Student: This site on thioredoxin from Cyanophyceae mixes exposed aromatic and aliphatic side chains with charged groups and loop backbone. How does a binder cover the oily parts while satisfying the polar ones? The starting design is an 84-residue minibinder.

Target: MSTDTDIVTYVEESEFDVVLNGSEEKVVVVDFTATWCGPCRLVSPLMDQLAEEYKGRAKVVKVDVDSNKPIFKKYGLRSIPAVLIFKDGILAETIVGVSPYEDFSNAVQKLL

Starting binder: NLSLKERLEKIVDFFKAFWEEGEDEQARMMKRLFNRLLRLVKRAKSEKLKEAIVELMSELLANPGYLDEFEKIIDIYEKEVKSQ

Computed backbone of the complex, before any changes:
Amino acid sequence: MSTDTDIVTYVEESEFDVVLNGSEEKVVVVDFTATWCGPCRLVSPLMDQLAEEYKGRAKVVKVDVDSNKPIFKKYGLRSIPAVLIFKDGILAETIVGVSPYEDFSNAVQKLL
Amino acid sequence: NLSLKERLEKIVDFFKAFWEEGEDEQARMMKRLFNRLLRLVKRAKSEKLKEAIVELMSELLANPGYLDEFEKIIDIYEKEVKSQ
């Protein structure tokens, strides 16, 4: 456990609905990722940056696809990384693949 | 600590969960290319080459819009494995 300021946490299937509907932040960003995924390593630091920039206004979490396949399957996706952005528990944006930080930041800003 | 073997097992598991049952054209080509890479990683003799092929497998799964480009890259790796 190497990080002491890490505010992006992993969420399991049993917690997912509570995170989407029970968080104080109305915007929830979900990074679907896996430990083996090379391209996911490019998105992970952008999620850290997003969480820091929007601290208190948007919640950023990760879901490990390998241990939470039903969540990923529910949204009809077949590729990671995939970032899904929810407003008030409703899916509002889907960004699949490696994208610049601005794509994530603009999507969050639009929903605040 | 994820070994190369563990990473490969998870990559194969992901492929099976999300691509193996697909009947669309993209899934058919993904299956063909993924299976070629799977054969290559098993035949590669060096750990460095095995790691490169496993990384390519993860990139393939992450970029299903670029299958023609991946096919060309896989051709190169097939020559490398053949000449080892």

Tutor: We can compare each candidate with the baseline, the best design so far, on which its mutations are made. All structures and binding effects here are computed, not measured.

Student: In binder helix 1, Phe18 touches target Val65, Lys69, Phe72, Lys73 and Arg78, while Trp19 rests on Arg78 and hydrogen-bonds to its backbone. What about phenylalanine 18 to valine with tryptophan 19 to glutamine?

Tutor: The modelled interface deteriorates sharply. Val18 reaches only target Phe72 and Arg78, and Gln19 has no lasting contact. The smaller side chains probably leave this patch poorly covered.

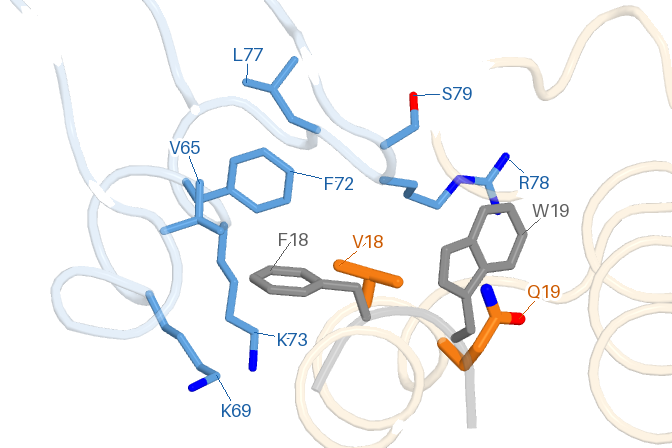
Phenylalanine 18 to valine and tryptophan 19 to glutamine near target Phe72 and Arg78, with old side chains gray, new ones orange and target residues blue. Dashes in these pictures mark polar contacts in a single prediction; the discussion ignores those that don't recur across predictions.

Student: Binder Lys10 touches target Trp36, and Asp13 forms a salt bridge with target Lys69. Suppose we change lysine 10 to tyrosine and aspartate 13 to glutamate?

Tutor: Predicted binding is about the same, so neither is kept. Tyr10 adds target Asp66, while Glu13 only grazes Lys69, perhaps offsetting it.

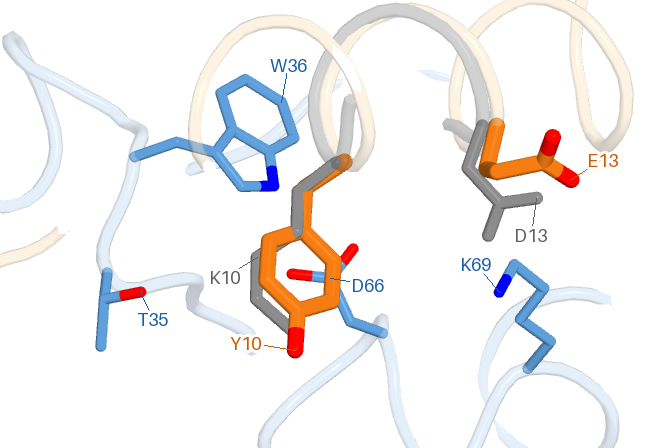
Lysine 10 to tyrosine and aspartate 13 to glutamate near target Trp36, Asp66 and Lys69.

Student: Binder Arg7 lies against target Trp36, near the like charge of Arg41, and Phe18 covers the target's Phe72 patch. How do arginine 7 to glutamate and phenylalanine 18 to glutamine fare?

Tutor: The modelled interaction gets weaker. Glu7 hardly reaches Trp36. Gln18 hydrogen-bonds to the target's Leu77 backbone but leaves Val65, Lys69 and Lys73. Lost packing seems to outweigh any relief from repulsion.

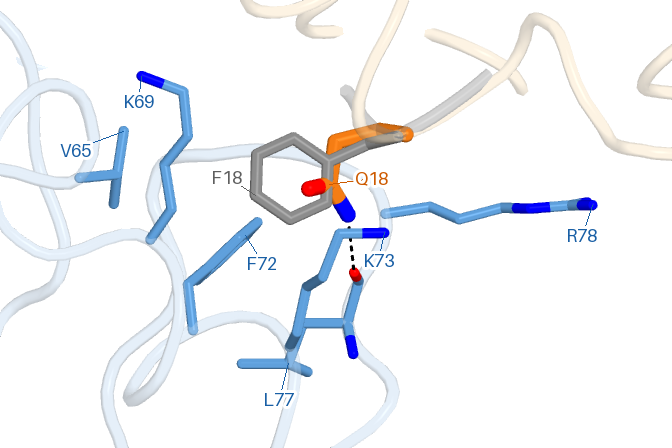
Phenylalanine 18 to glutamine near target Phe72, Leu77 and Arg78.

Student: Binder Ala17 touches target Lys69, and Glu59 touches target Pro39. What of alanine 17 to aspartate with glutamate 59 to tryptophan?

Tutor: The modelled interface improves, and both mutations enter the baseline. Asp17 forms a salt bridge with Lys69, while Trp59, in helix 3, spreads over target Gly38, Pro39 and Leu42. Charge pairing, wider nonpolar cover or both could be responsible.

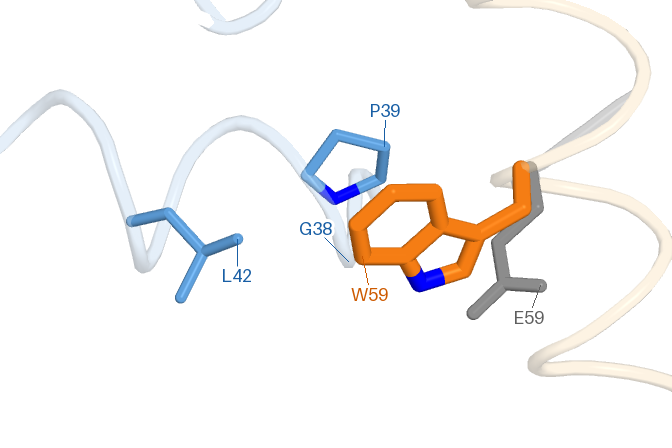
Glutamate 59 to tryptophan near target Gly38, Pro39 and Leu42.

Student: Binder Ile11 sits against target Trp36, and Asp17 now pairs with target Lys69. What follows from isoleucine 11 to proline and aspartate 17 to alanine?

Tutor: A large predicted loss. Pro11 still touches Trp36, but binder Leu2 and Arg7 lose that ring, and the salt bridge goes. Proline lacks the amide hydrogen a helix needs, so it may also distort helix 1.

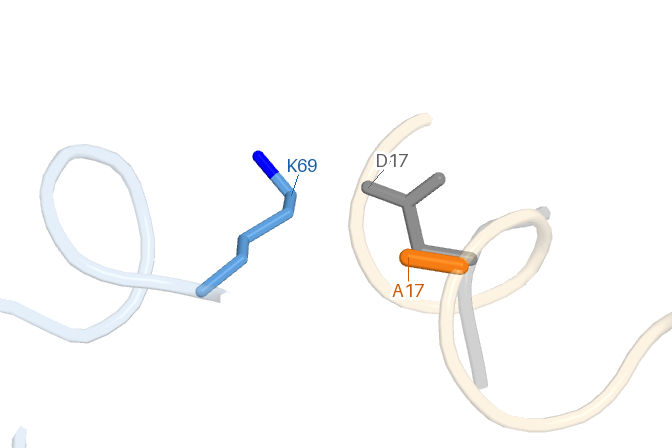
Aspartate 17 to alanine beside target Lys69.

Student: Binder Leu2, in a loop, touches target Thr35 and Trp36, while Phe18 meets target Lys69, Phe72, Lys73 and Arg78. How about leucine 2 to glutamine and phenylalanine 18 to tryptophan?

Tutor: The modelled interaction holds steady, and the baseline stays. Gln2 hydrogen-bonds to Thr35, and Trp18 keeps the patch except for Arg78. Another aromatic ring apparently serves similarly.

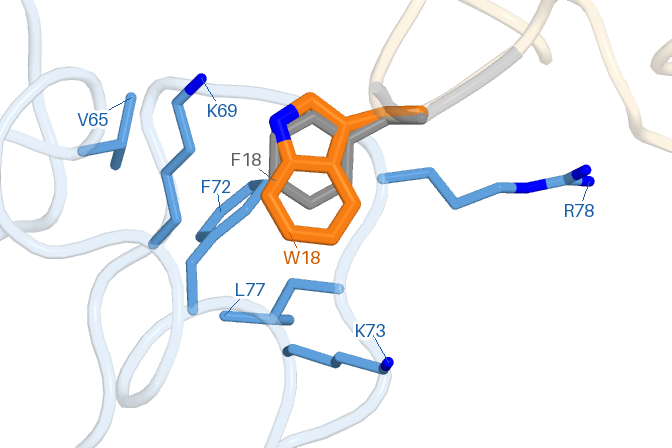
Phenylalanine 18 to tryptophan near target Lys69, Phe72 and Lys73.

Student: Binder Arg7 and Ile11 both contact target Trp36, with Arg7 now hydrogen-bonding to its backbone. What happens with arginine 7 to histidine and isoleucine 11 to phenylalanine?

Tutor: This candidate is predicted to destabilize the complex greatly. Both rings touch Trp36, but the hydrogen bond disappears, and binder Ser58 loses its packing there. The rings may crowd the tryptophan's surroundings.

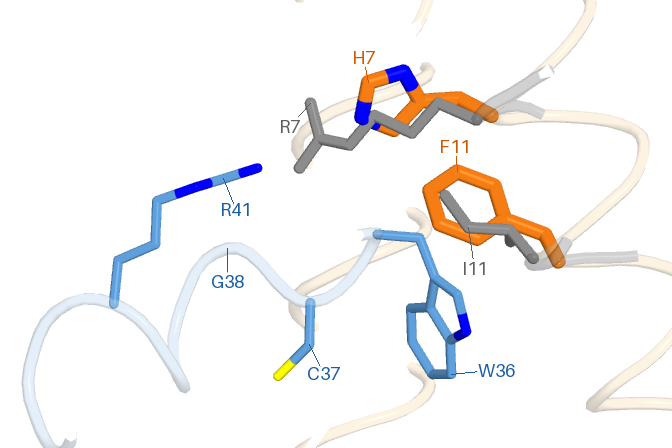
Arginine 7 to histidine and isoleucine 11 to phenylalanine near target Trp36 and Arg41.

Student: Binder loop residue Asp24 pairs with target Arg78. Ser58 touches target Trp36 and hydrogen-bonds to the Gly38 backbone. What about aspartate 24 to lysine with serine 58 to threonine?

Tutor: There is little predicted change, and neither carries forward. Lys24 makes no stable contact, while Thr58 keeps serine's interactions and adds target Cys37. The salt bridge may be dispensable, or the added packing may compensate.

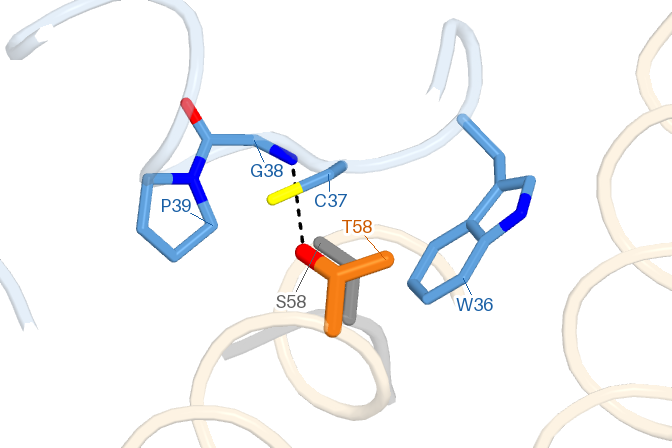
Serine 58 to threonine near target Trp36, Cys37 and Gly38.

Student: With binder Asp17 on target Lys69 and Trp19 on target Arg78, what comes of aspartate 17 to serine and tryptophan 19 to tyrosine?

Tutor: The modelled interface deteriorates. Tyr19 preserves the packing and backbone hydrogen bond, but Ser17 touches Lys69 without a salt bridge. The unpaired charge or the smaller ring could account for it.

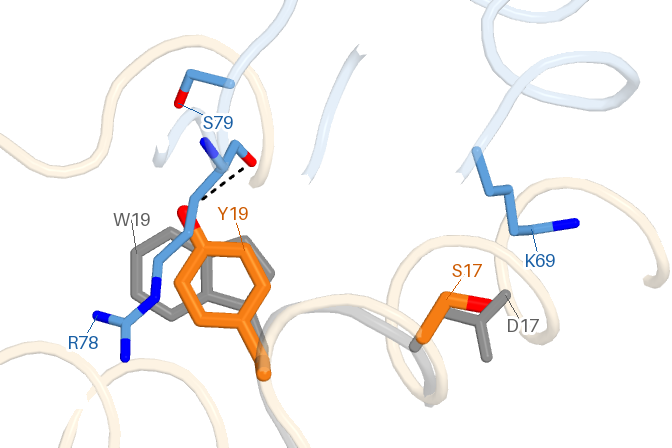
Aspartate 17 to serine and tryptophan 19 to tyrosine near target Lys69 and Arg78.

Student: Binder Leu2 and Ile11 both lean on target Trp36, and Leu2 also on Thr35. Suppose we change leucine 2 to glutamate and isoleucine 11 to arginine?

Tutor: The modelled interaction gets much weaker. Glu2 loses contact. Arg11 touches Trp36 and bonds to its backbone, but binder Arg7 gives up those same interactions. A long, charged side chain at 11 probably displaces its neighbor.

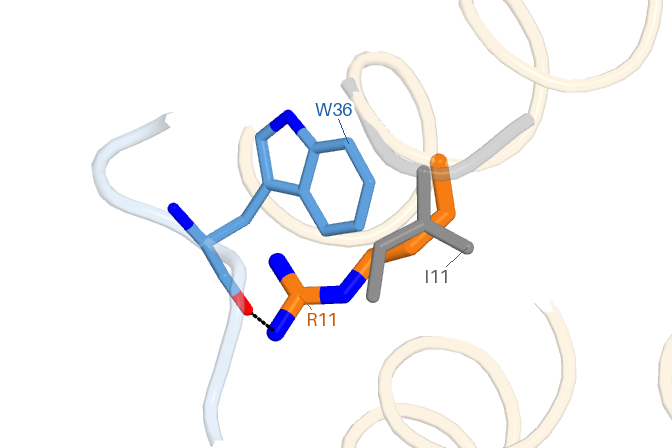
Isoleucine 11 to arginine beside target Trp36.

Student: Binder Leu61, in helix 3, touches target Trp36, and its backbone hydrogen-bonds to target Ser79. Binder Tyr66, in a loop, has no regular target partner. How do leucine 61 to phenylalanine and tyrosine 66 to lysine fare?

Tutor: The pair is predicted to stabilize the complex and joins the baseline. Phe61 keeps leucine's partners and Lys66 stays off the target, so the contacts don't explain the gain. Aromatic packing against Trp36 is one possibility.

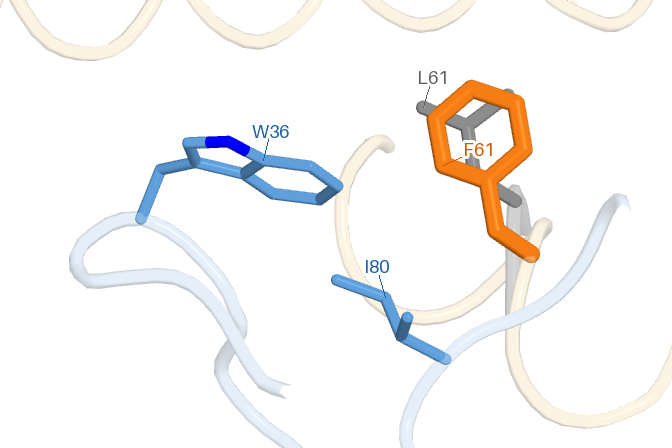
Leucine 61 to phenylalanine near target Trp36 and Ile80.

Student: Binder Gln26, in helix 2, brushes target Arg78, and Ala62 touches target Pro39. What of glutamine 26 to glutamate with alanine 62 to glycine?

Tutor: Predicted binding stays level, so the baseline stands. Glu26 gains a salt bridge to Arg78, and Gly62 a backbone hydrogen bond to target Ile80. The cost of shedding water, or glycine's flexibility, may cancel the benefit.

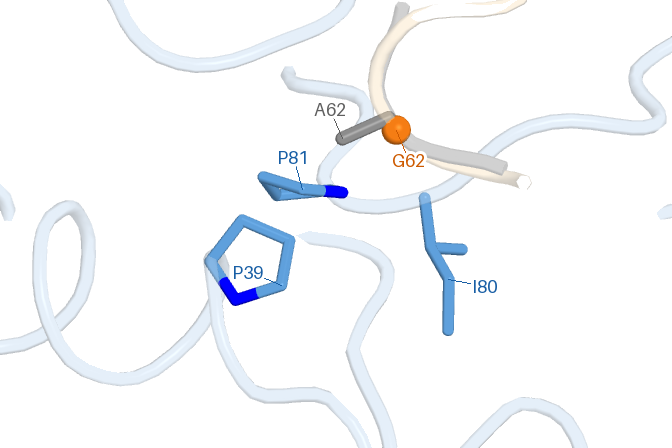
Alanine 62 to glycine near target Pro39 and Ile80.

Student: Binder Phe14 spans target Trp36, Val65, Phe72 and Arg78, while Trp59 now covers target Pro39, Leu42 and Val98. What about phenylalanine 14 to methionine and tryptophan 59 to methionine?

Tutor: The predicted loss is large. Met14 retains only Trp36 and Phe72, and Met59 only Pro39. A flexible chain may poorly replace the ring at 14, though this candidate cannot separate the mutations.

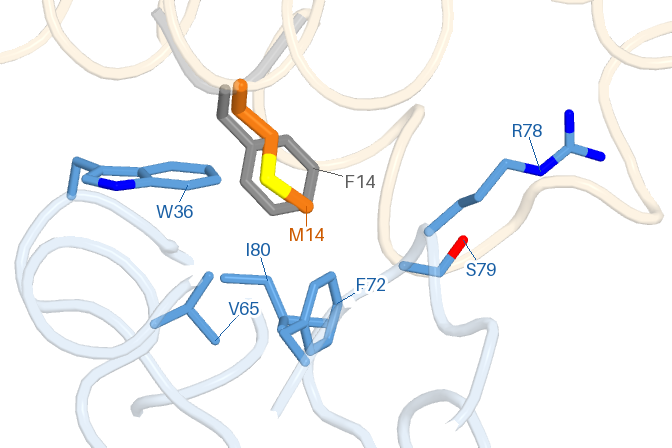
Phenylalanine 14 to methionine near target Trp36, Val65, Phe72 and Arg78.

Student: Binder Lys10 still touches target Trp36, and Asp17 pairs with target Lys69. What do lysine 10 to tyrosine and aspartate 17 to asparagine do?

Tutor: The modelled interface is about as good, and neither is adopted. Tyr10 adds target Asp66. Asn17 loses the salt bridge, but binder Asp13 takes it over, which may preserve the charge balance.

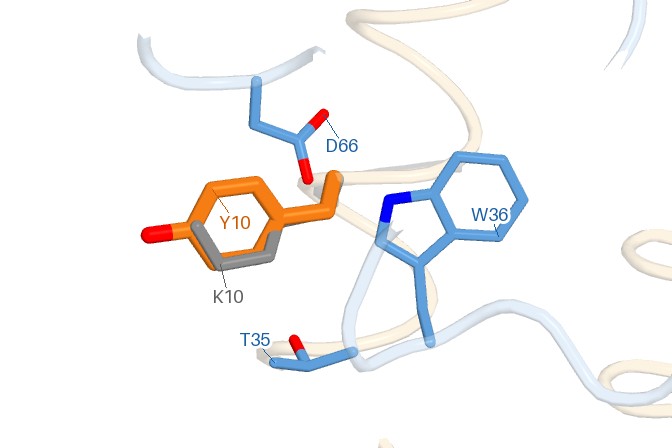
Lysine 10 to tyrosine near target Trp36 and Asp66.

Student: Binder Phe14 links target Trp36 to the Phe72 patch, and loop residue Pro64 touches target Ser79. How about phenylalanine 14 to lysine with proline 64 to leucine?

Tutor: The modelled interface deteriorates severely. Leu64 keeps Ser79. Lys14 reaches target Asp66 and bonds to the Val65 backbone but loses Arg78. Placing a charge among nonpolar groups is probably costly.

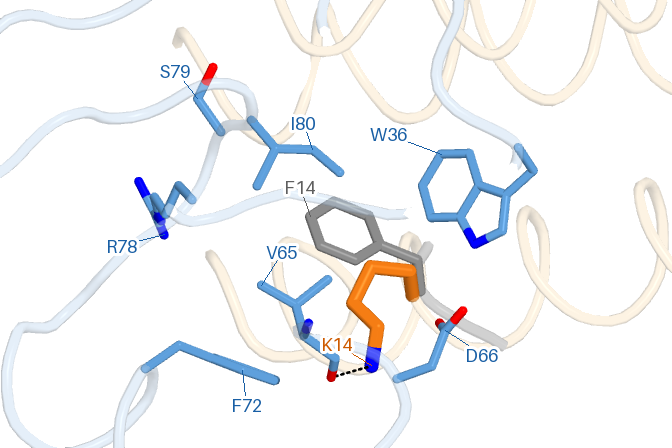
Phenylalanine 14 to lysine near target Trp36, Val65, Asp66 and Phe72.

Student: Take binder Leu2, on target Thr35 and Trp36, and Phe18, on the target's Phe72 patch. What comes of leucine 2 to alanine and phenylalanine 18 to tryptophan?

Tutor: No clear predicted gain or loss, so the baseline remains. Ala2 loses contact, while Trp18 retains phenylalanine's partners. This suggests that Leu2 contributes little.

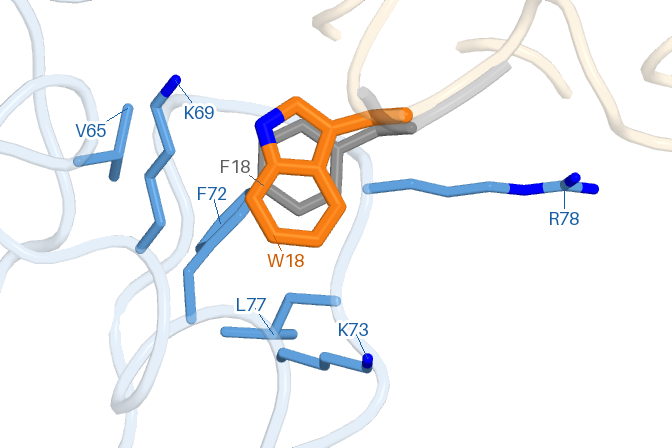
Phenylalanine 18 to tryptophan near target Lys69, Phe72, Lys73 and Arg78.

Student: And leucine 2 to asparagine with tryptophan 59 to glycine, where the leucine meets target Thr35 and Trp36, and the tryptophan covers target Pro39, Leu42 and Val98?

Tutor: The modelled interaction is essentially unchanged, and neither is kept. Asn2 has no settled contact, and Gly59 scarcely meets Pro39. Trp59 thus seems dispensable, which points toward position 14 in the double methionine candidate.

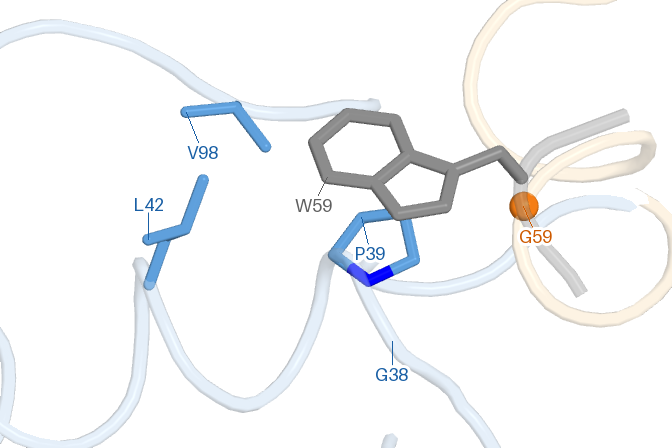
Tryptophan 59 to glycine near target Pro39, Leu42 and Val98.

Student: Binder Phe18 covers target Lys69, Phe72, Lys73 and Arg78, and Trp19 holds the Arg78 backbone. What about phenylalanine 18 to tryptophan with tryptophan 19 to glutamine?

Tutor: That brings a predicted loss. Gln19 disengages, and Trp18 hydrogen-bonds to Arg78 while leaving the rest of its patch. Since other candidates tolerate Trp18, losing Trp19 is the likelier cause.

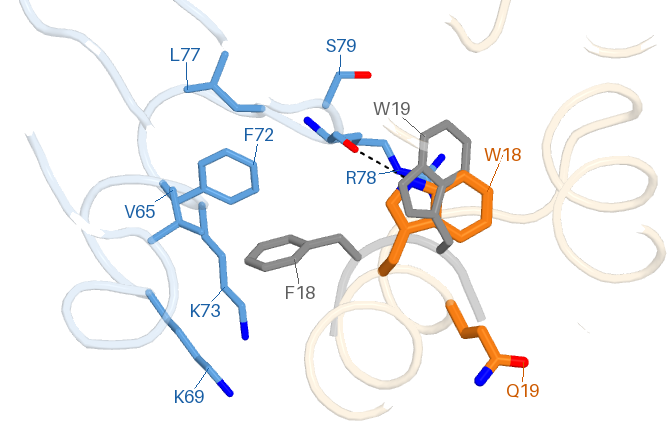
Phenylalanine 18 to tryptophan and tryptophan 19 to glutamine near target Phe72 and Arg78.

Student: Which design is best overall?

Tutor: The one combining alanine 17 to aspartate, glutamate 59 to tryptophan, leucine 61 to phenylalanine and tyrosine 66 to lysine. Its interface is confidently modelled, with a large predicted gain over the start.

Final binder: NLSLKERLEKIVDFFKDFWEEGEDEQARMMKRLFNRLLRLVKRAKSEKLKEAIVELMSWLFANPGKLDEFEKIIDIYEKEVKSQ

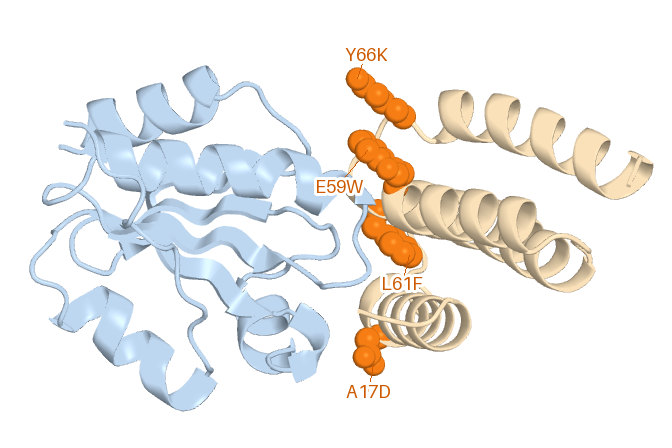
The whole final complex, with the target pale blue, the binder pale orange and side chains that differ from the start as orange spheres.

Student: So what does this target want from a binder?

Tutor: The predictions favor surrounding target Trp36 with binder Arg7, a compact nonpolar Ile11, and the rings of Phe14 and Phe61. They also favor an aromatic residue at binder position 18 against target Phe72, tryptophan at 19 against target Arg78, and an acidic partner for target Lys69, such as Asp17. Because the mutations come in pairs, these individual roles are inferences.

Binder positions 2 and 59 appear permissive, and extra polar bonds alone don't guarantee a predicted gain. The predictions argue against proline, bulky rings or charge at 11, against giving up the rings at 14, 18 and 19, and against pulling Arg7 away from the target's Trp36.